Q: What stands out on this face of the target, the ribonuclease P protein component of Campylobacter portucalensis?
A: A phenylalanine on a helix near the start of the chain. It lies close to greasy valine and isoleucine side chains on neighboring strands, with several lysines around them. The binder is a nanobody, a single antibody domain that reaches its target mainly through three loops, CDR1 to CDR3. Every structure and every binding outcome here comes from computer models and their scoring, not from an experiment.

Target sequence: MSLKHQNDFNEIYQKANKWHCECAVIYFLEDRKCRFAVVASKKVGNAVKRNRAKRVMREILLKMEDDLKFGSFVFIAKKDINSMKFIDIYRNFKWSFKKLKALK
Starting binder sequence: DVQLVESGGGLVQPGGSLRLSCAASGDTDSIIVMGWYRQAPGKQRELVATIIAYELPGYADSVKGRFTISRDNAKNTVYLQMNSLRPEDTAVYYCNALVLKGTYGDEDYWGQGTLVTVSS

This is the structural model for those sequences.
Amino acid sequence: MSLKHQNDFNEIYQKANKWHCECAVIYFLEDRKCRFAVVASKKVGNAVKRNRAKRVMREILLKMEDDLKFGSFVFIAKKDINSMKFIDIYRNFKWSFKKLKALK
Amino acid sequence: DVQLVESGGGLVQPGGSLRLSCAASGDTDSIIVMGWYRQAPGKQRELVATIIAYELPGYADSVKGRFTISRDNAKNTVYLQMNSLRPEDTAVYYCNALVLKGTYGDEDYWGQGTLVTVSS
Repeated sequence: MSLKHQNDFNEIYQKANKWHCECAVIYFLEDRKCRFAVVASKKVGNAVKRNRAKRVMREILLKMEDDLKFGSFVFIAKKDINSMKFIDIYRNFKWSFKKLKALK
Repeated sequence: DVQLVESGGGLVQPGGSLRLSCAASGDTDSIIVMGWYRQAPGKQRELVATIIAYELPGYADSVKGRFTISRDNAKNTVYLQMNSLRPEDTAVYYCNALVLKGTYGDEDYWGQGTLVTVSS
């Protein structure tokens, strides 16, 4: 699976399935191309907190990429990611991927 | 709750330019997507441009290369720069915000709209 930063997200926003977990909003649109973006909402906090949130979400994607269907993913961190242990963030994402039918 | 106020609409000749503004107030830190929609008479409202988390822009195919969405972080404002305007761009333009609600939800908020008329 190839992860790329995508500059045009209208199609994902219009067509993707969306799921809220405790720490993020997750969009998934099944596609032949694999594309990926992580962002953090303003409620996550300052630049340090937002950058940490993005790194955590990228780590989850890297750990799970072999289990994920091909497609476009957008992760939008919410403030609770700051107070959650990594294992709980990972469990939230894994459950979300199951609900989004994003697992192979 | 979020309130959205659009401005910048008007009458312009084909090939001209306009800049729309959308100022957000209220619980603006909970906004995760802002965007512009438009609705021409007798047509469905359509998405024109989005910006996810003030970082990731996207555009409808009909406006790519002519319209640019941008933001002013300090003012909680997004802009739509519309260049090379065509008569088919004539519509009421609406600002939209997708706002986080509670732990597991979100809600759309809409402005009142601003009319753009492109006519000779």

Q: How does the starting binder sit on that face?
A: Numbering runs straight along each chain. The phenylalanine is the target's Phe9. The binder's CDR2 covers it with Ile52 and Leu56, while Glu55 pairs with the target's Lys54. In CDR1, Asp29 and Ser30 meet the target's Lys42 and Lys43. In CDR3, Tyr104 lies against His20 and Cys21 of the target, and Asp106 pairs with its Lys18.

Q: The first round combines D29Y, S30D, E55F and L56V. In the parent sequence, Asp29 rests against the target's Lys42 and Lys43, Ser30 hydrogen-bonds to Lys43, Glu55 pairs with Lys54, and Leu56 covers Phe9 and Val39. Sort the set into one of three bins: stronger binder, weaker binder, or no change.
A: Weaker binder, by a large predicted margin, so the parent sequence stays. The model finds no trustworthy placement, so new contacts can't be read. Losing Glu55's negative charge opposite a lysine may contribute, but the four substitutions can't be separated.

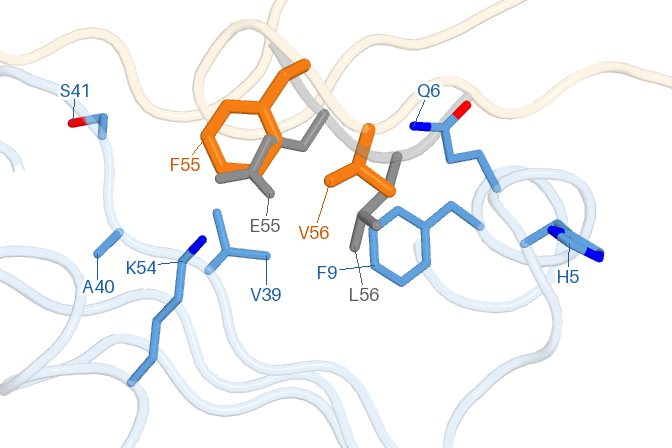
Close-up of L56V and E55F near the target's Phe9, Val39 and Lys54, with the old side chains gray, the new ones orange and the target's residues blue. Throughout, dashed lines are the polar contacts of just the one model drawn; the text counts only contacts that most of the models share.

Q: This round makes one CDR2 substitution, P57I. Pro57 shares a backbone-to-backbone hydrogen bond with the target's Phe9. Say whether P57I raises predicted binding.
A: It does, plainly, and the variant becomes the parent sequence. The contacts don't explain why: Ile57 only grazes Phe9, and three bonds elsewhere disappear, from Tyr59's backbone and Lys64 to the target's Asp8 and from Asn76 to its Lys42.

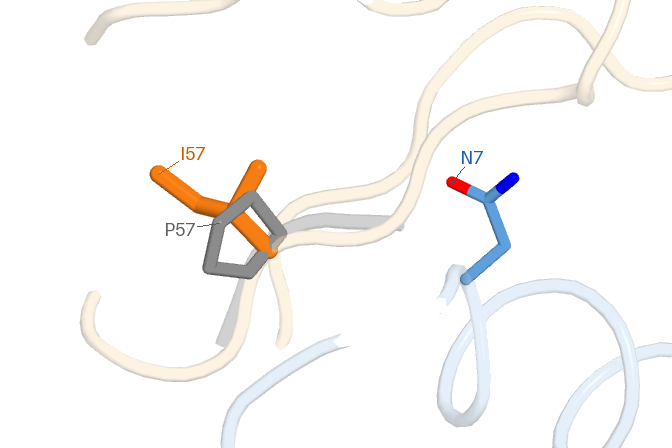
Close-up of P57I, with the target's Asn7 drawn.

Q: Two CDR2 substitutions come together, I52Y and G58S. Ile52 lies against the target's Phe9 and Ile76; Gly58 lightly touches Asn7, Phe9 and Asn10. May I ask whether this variant is predicted to bind less or more avidly than the parent sequence?
A: Far less avidly, so the parent sequence stays. No dependable pose emerges to show new contacts. Tyrosine is larger and more polar than isoleucine, which may suit this greasy spot poorly, though G58S could share the blame.

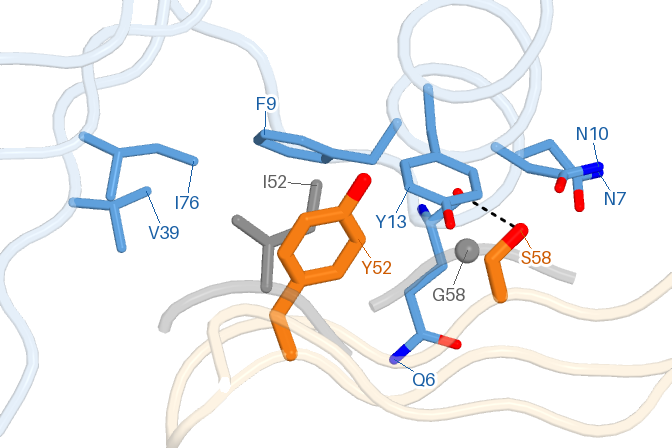
Close-up of I52Y and G58S, with the target's Phe9, Asn10, Tyr13 and Ile76 among the residues drawn.

Q: Now S30D, Y54F, I57P and L98V arrive together. Ser30 hydrogen-bonds to the target's Lys43, Tyr54 has no lasting contact, Ile57 grazes Phe9, and Leu98 in CDR3 rests against Tyr13. Does the set give better predicted affinity than the parent sequence has?
A: Yes, plainly better predicted affinity, and it is carried forward. Asp30 forms a salt bridge with Lys43, Phe54 lies along Lys42, Pro57 regains its backbone bond with Phe9, and Val98 only skims Tyr13. The bonds to the target's Asp8 return, while Thr50 loses its bonds to Asn10. A negative charge facing a lysine is a likely help, but no single substitution can take the credit.

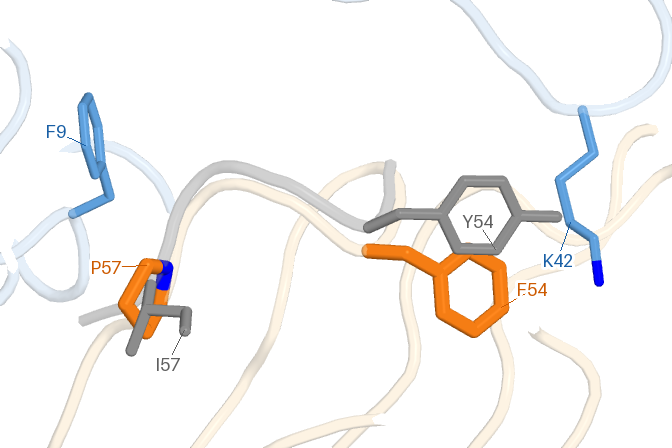
Close-up of I57P and Y54F, with the target's Phe9 and Lys42 drawn.

Q: The next round pairs P57I with V98N. Pro57 holds its backbone bond to the target's Phe9, and Val98 lightly touches Tyr13. Would this variant be a stronger or a weaker candidate for binding the target?
A: Stronger, it seems, by a plain predicted step, and it becomes the parent sequence. Ile57 and Asn98 both touch the target only lightly, at Asn7 and Phe9 and at Tyr13 and Tyr27. Thr50 regains its hydrogen bonds to the target's Asn10, which may help, though the gain can't be divided between the two substitutions.

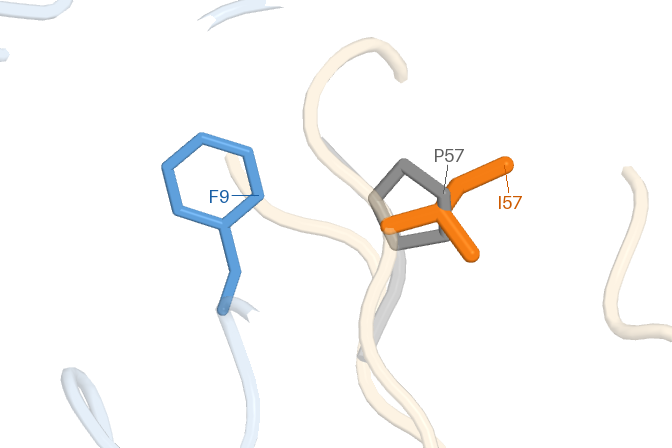
Close-up of P57I, with the target's Phe9 drawn.

Q: Y59V is tried alone at the edge of CDR2, where Tyr59 grazes the target's Asp8 and Asn10. Does it make a better binder?
A: No, it's no different in the prediction, and the parent sequence is kept. Val59 brushes Asn7 and Asn10, and Asp29 now rests against Lys42. Tyr59 makes so little contact that trimming it probably costs little.

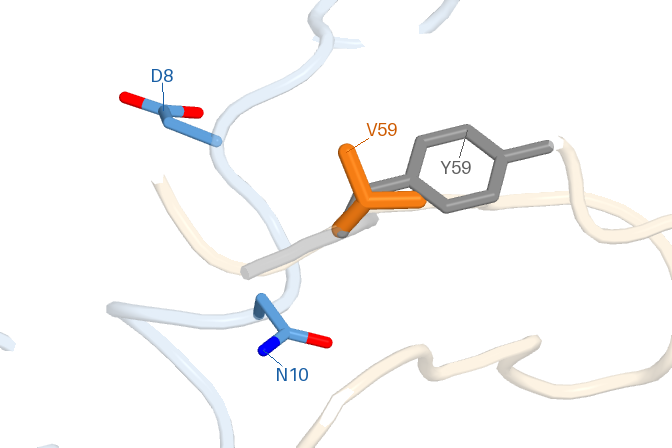
Close-up of Y59V, with the target's Asp8 and Asn10 drawn.

Q: D30E lengthens a CDR1 side chain that lies against the target's Lys43 and forms a salt bridge with it. Sort D30E into one of three bins: stronger binder, weaker binder, or no change.
A: No change is predicted, so the parent sequence remains. Glu30 keeps both the contact and the salt bridge. Either acidic side chain appears to satisfy this lysine.

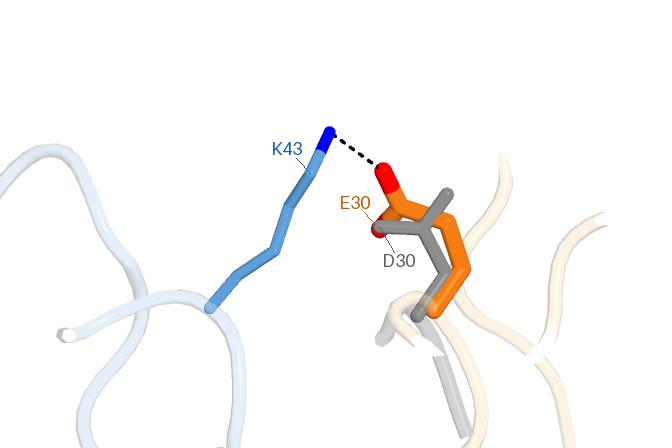
Close-up of D30E, with the target's Lys43 drawn.

Q: A53S in CDR2 comes with N98Q in CDR3. Ala53 rests against the target's Val39, and Asn98 lightly touches Tyr13 and Tyr27. Say whether the pair raises predicted binding.
A: It doesn't; it lowers it by a large margin, and the parent sequence stays. Ser53 still meets Val39, and Gln98 even gains hydrogen bonds to both tyrosines. The visible contacts therefore don't explain the fall. The longer glutamine may fit poorly, or the polar serine may not suit Val39.

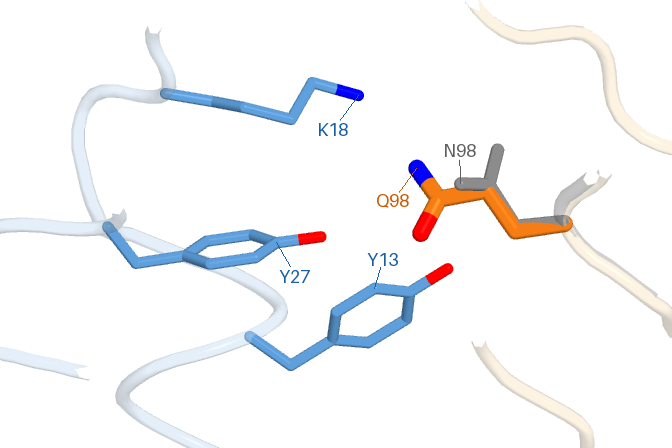
Close-up of N98Q, with the target's Tyr13, Lys18 and Tyr27 drawn.

Q: N98M is tested alone, again replacing an asparagine that only grazes the target's Tyr13 and Tyr27. May I ask whether this variant is predicted to bind less or more avidly than the parent sequence?
A: Far less avidly, so nothing is carried forward. Met98 lies more fully against Tyr13, yet the extra contact brings no predicted benefit. Its greater bulk is one possible reason.

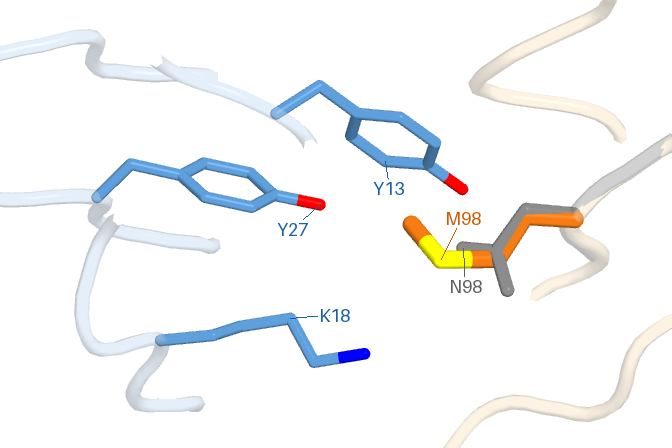
Close-up of N98M, with the target's Tyr13, Lys18 and Tyr27 drawn.

Q: D29L in CDR1 joins I57H in CDR2. Asp29 lightly touches the target's Lys42 and Lys43; Ile57 lightly touches Asn7 and Phe9. Does the pair give better predicted affinity than the parent sequence has?
A: No, plainly poorer predicted affinity, and the parent sequence stays. Leu29 touches only Lys43, and His57 grazes the same residues as before. Giving up a negative charge beside two lysines may matter, but I57H can't be ruled out.

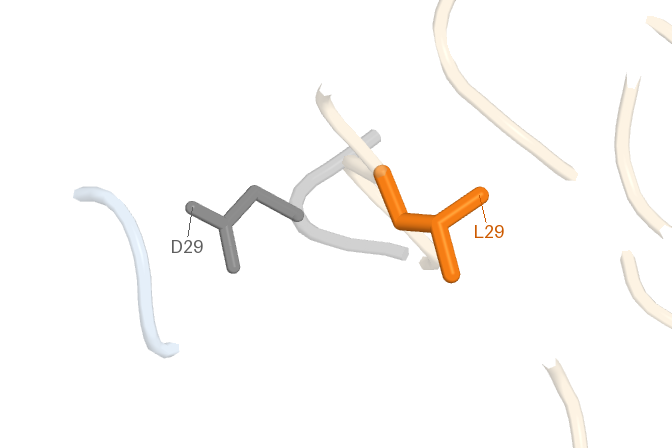
Close-up of D29L, with the old binder laid onto the new pose and no target residue near enough to be drawn.

Q: Four substitutions arrive together: D29Y, A53L, Y104H and G105T. Asp29 grazes the target's Lys42 and Lys43, Ala53 meets Val39, Tyr104 lies against His20 and Cys21, and Gly105 skims His20. Would this variant be a stronger or a weaker candidate for binding the target?
A: Weaker, it seems, and by a large predicted margin; the parent sequence holds. Tyr29 rests against Lys43 and Leu53 spreads over Val39, Ala40 and Ser41, but His104 only brushes His20. Ile52 also loses Phe9, and Thr103 loses Glu22. The smaller ring at position 104 may give up useful contact, though the four can't be untangled.

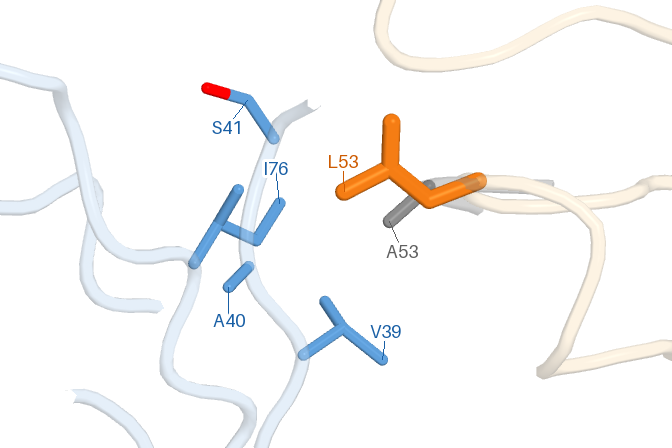
Close-up of A53L, with the target's Val39, Ala40, Ser41 and Ile76 drawn.

Q: The next set is L56T, T103A, G105P and D108N. Leu56 covers the target's Lys4, Phe9, Ala37 and Val39. Thr103 rests against Glu22 and bonds to Lys78 through its backbone, while Gly105 and Asp108 graze His20 and Tyr13. Does the set make a better binder?
A: No, a much worse one by prediction, and it is dropped. The model offers no reliable pose, so the new contacts are unknown. Putting polar threonine where leucine covers a greasy patch is a plausible cause, but not an isolated one.

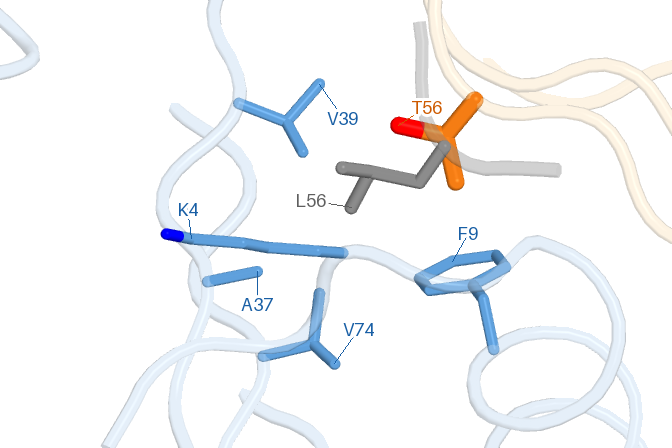
Close-up of L56T, with the target's Lys4, Phe9, Ala37, Val39 and Val74 drawn.

Q: I57K is combined with N98L. Ile57 grazes the target's Asn7 and Phe9, and Asn98 grazes Tyr13 and Tyr27. Sort the pair into one of three bins: stronger binder, weaker binder, or no change.
A: Weaker binder, plainly, in the prediction; the parent sequence stays. Lys57 lightly touches Asn7, Asp8 and Phe9, Leu98 lies against Tyr13, and Asp29 gains a salt bridge with Lys42. These contacts look richer, so they don't explain the loss.

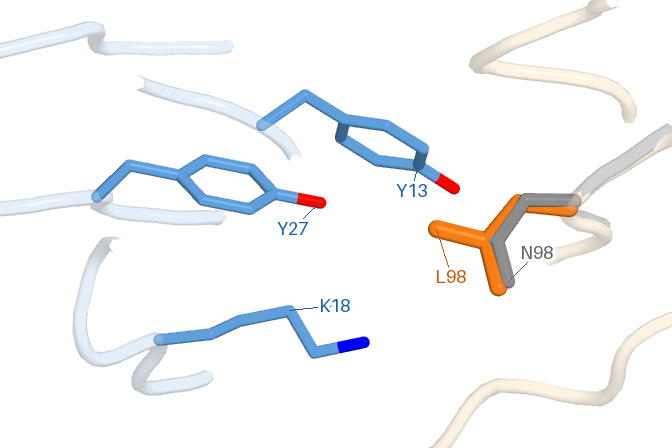
Close-up of N98L, with the target's Tyr13, Lys18 and Tyr27 drawn.

Q: I57L comes with G105P. Ile57 lightly touches the target's Asn7 and Phe9, and Gly105 in CDR3 skims His20. Say whether the pair raises predicted binding.
A: It doesn't; it lowers it greatly, and the parent sequence is retained. Leu57 touches the same residues, but Pro105 has no lasting contact. Leu100 gains His20 and Val25, while Ile32 loses Ile76, Ile52 loses Phe9 and Thr50 loses its backbone bond to Asn10. Proline's rigidity may disturb CDR3, though I57L is not cleared.

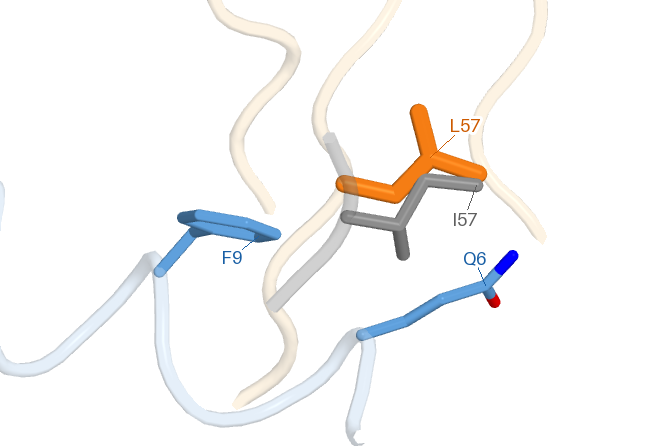
Close-up of I57L, with the target's Gln6 and Phe9 drawn.

Q: G58D is paired with Y104I. Gly58 lightly touches the target's Asp8, Phe9 and Asn10, and Tyr104 lies against His20 and Cys21. May I ask whether this variant is predicted to bind less or more avidly than the parent sequence?
A: Far less avidly, so the parent sequence stays. The binder settles in a different pose: Asp58 hydrogen-bonds to Ser41 and the backbone of Lys42, and Ile104 lies against Phe36, Arg58 and Leu61. Isoleucine lacks tyrosine's aromatic ring, which may weaken the original placement, but G58D may contribute too.

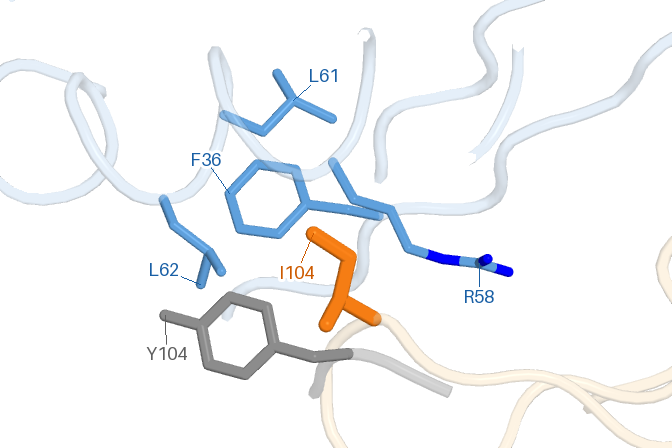
Close-up of Y104I, with the old binder laid onto the new pose and the target's Phe36, Arg58, Leu61 and Leu62 drawn.

Q: L56G stands alone, removing the CDR2 side chain that covers the target's Lys4, Phe9, Ala37 and Val39. Does it give better predicted affinity than the parent sequence has?
A: No, far poorer predicted affinity, and the parent sequence stays. Gly56 only grazes Phe9. Asp29 gains a salt bridge with Lys42, but that doesn't make up for the change. The likely reason is the loss of leucine's greasy bulk.

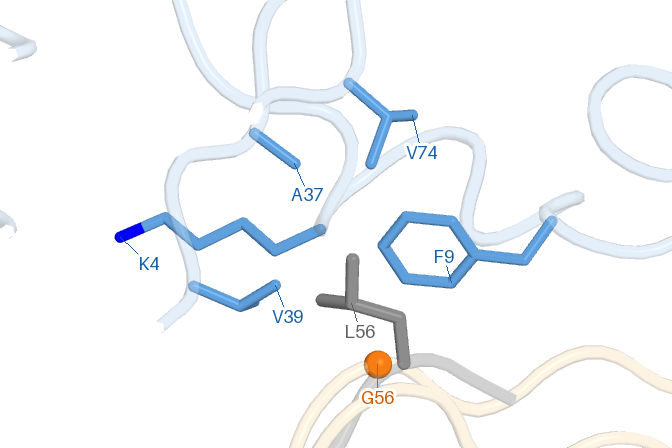
Close-up of L56G, with the target's Lys4, Phe9, Ala37, Val39 and Val74 drawn.

Q: N98L is now tried by itself, where Asn98 grazes the target's Tyr13 and Tyr27. Would this variant be a stronger or a weaker candidate for binding the target?
A: Weaker, it seems, by a plain predicted margin, so the parent sequence is unchanged. Leu98 rests against Tyr13, and Arg71 no longer crowds the like-charged Lys42. Neither change explains the drop; leucine's larger, nonpolar side chain may simply fit less well here.

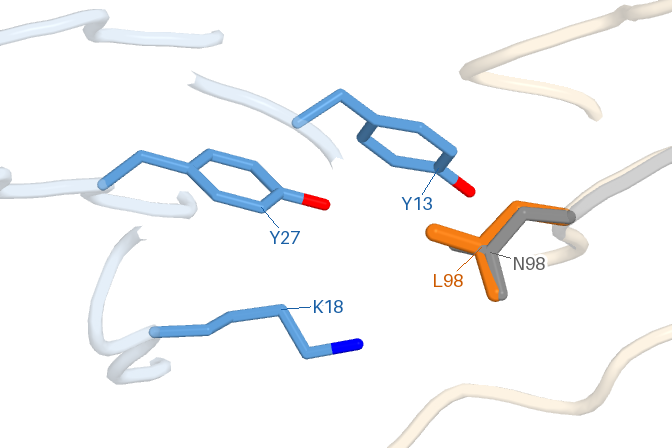
Close-up of N98L, with the target's Tyr13, Lys18 and Tyr27 drawn.

Q: D29S is joined by G58A. Asp29 lightly touches the target's Lys42 and Lys43, and Gly58 grazes Asp8, Phe9 and Asn10. Does the pair make a better binder?
A: No, a much worse one by prediction, and the parent sequence stands. Ser29 skims Lys43 and Ala58 rests against Phe9, but Ile32 loses Ile76 and Thr50 loses its hydrogen bonds to Asn10. Even alanine's small added bulk at position 58 may shift CDR2, though losing Asp29's charge could also count.

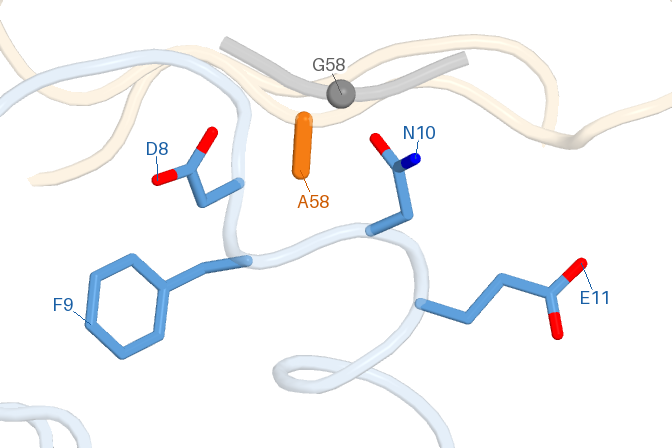
Close-up of G58A, with the target's Asp8, Phe9, Asn10 and Glu11 drawn.

Q: Which sequence is the overall best?
A: The one that pairs Ile57 with Asn98. It differs from the starting binder by S30D, Y54F, P57I and L98N, and its predicted binding is far better.

Best binder sequence: DVQLVESGGGLVQPGGSLRLSCAASGDTDDIIVMGWYRQAPGKQRELVATIIAFELIGYADSVKGRFTISRDNAKNTVYLQMNSLRPEDTAVYYCNANVLKGTYGDEDYWGQGTLVTVSS

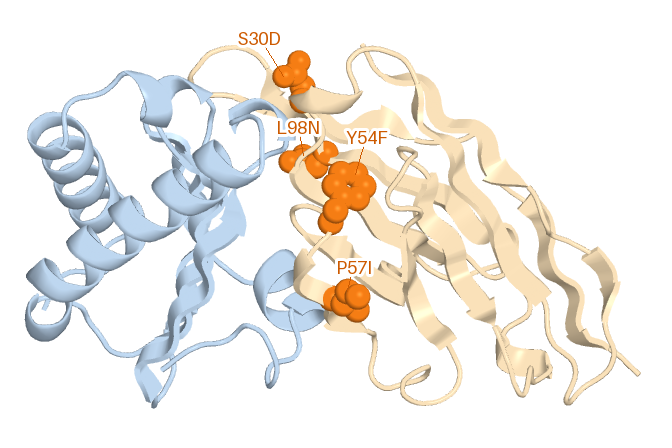
The whole final complex, with the target pale blue, the binder pale orange and the side chains that differ from the start shown as orange spheres.

Q: What does this target want from a binder?
A: The predictions favor a greasy CDR2 center ringed by well-placed charge. Leu56 has the clearest support, since removing its side chain alone is predicted to cost a great deal. Ile52 belongs to the same patch over Phe9, though its only replacement, tyrosine, came with G58S. At position 30, aspartate and glutamate serve equally well opposite Lys43. Asp29, Glu55 and Asp106 also sit near lysines; every set that replaces Asp29 is predicted to be weaker, but none isolates it, and Asp106 is never varied.

Position 57 favors isoleucine over proline, a preference shown directly once. Position 98 favors the modest asparagine: methionine and leucine each do worse alone, and glutamine does worse alongside A53S, so more contact there is no guide to better predicted binding. Tyr59 can become valine at no predicted cost. It seems wise to keep an aromatic tyrosine at 104 and glycine at 58 and 105, with the caution that their replacements were always tested in company. What to avoid, then, is trimming Leu56, enlarging position 98, and giving up negative charge near the lysines without good reason.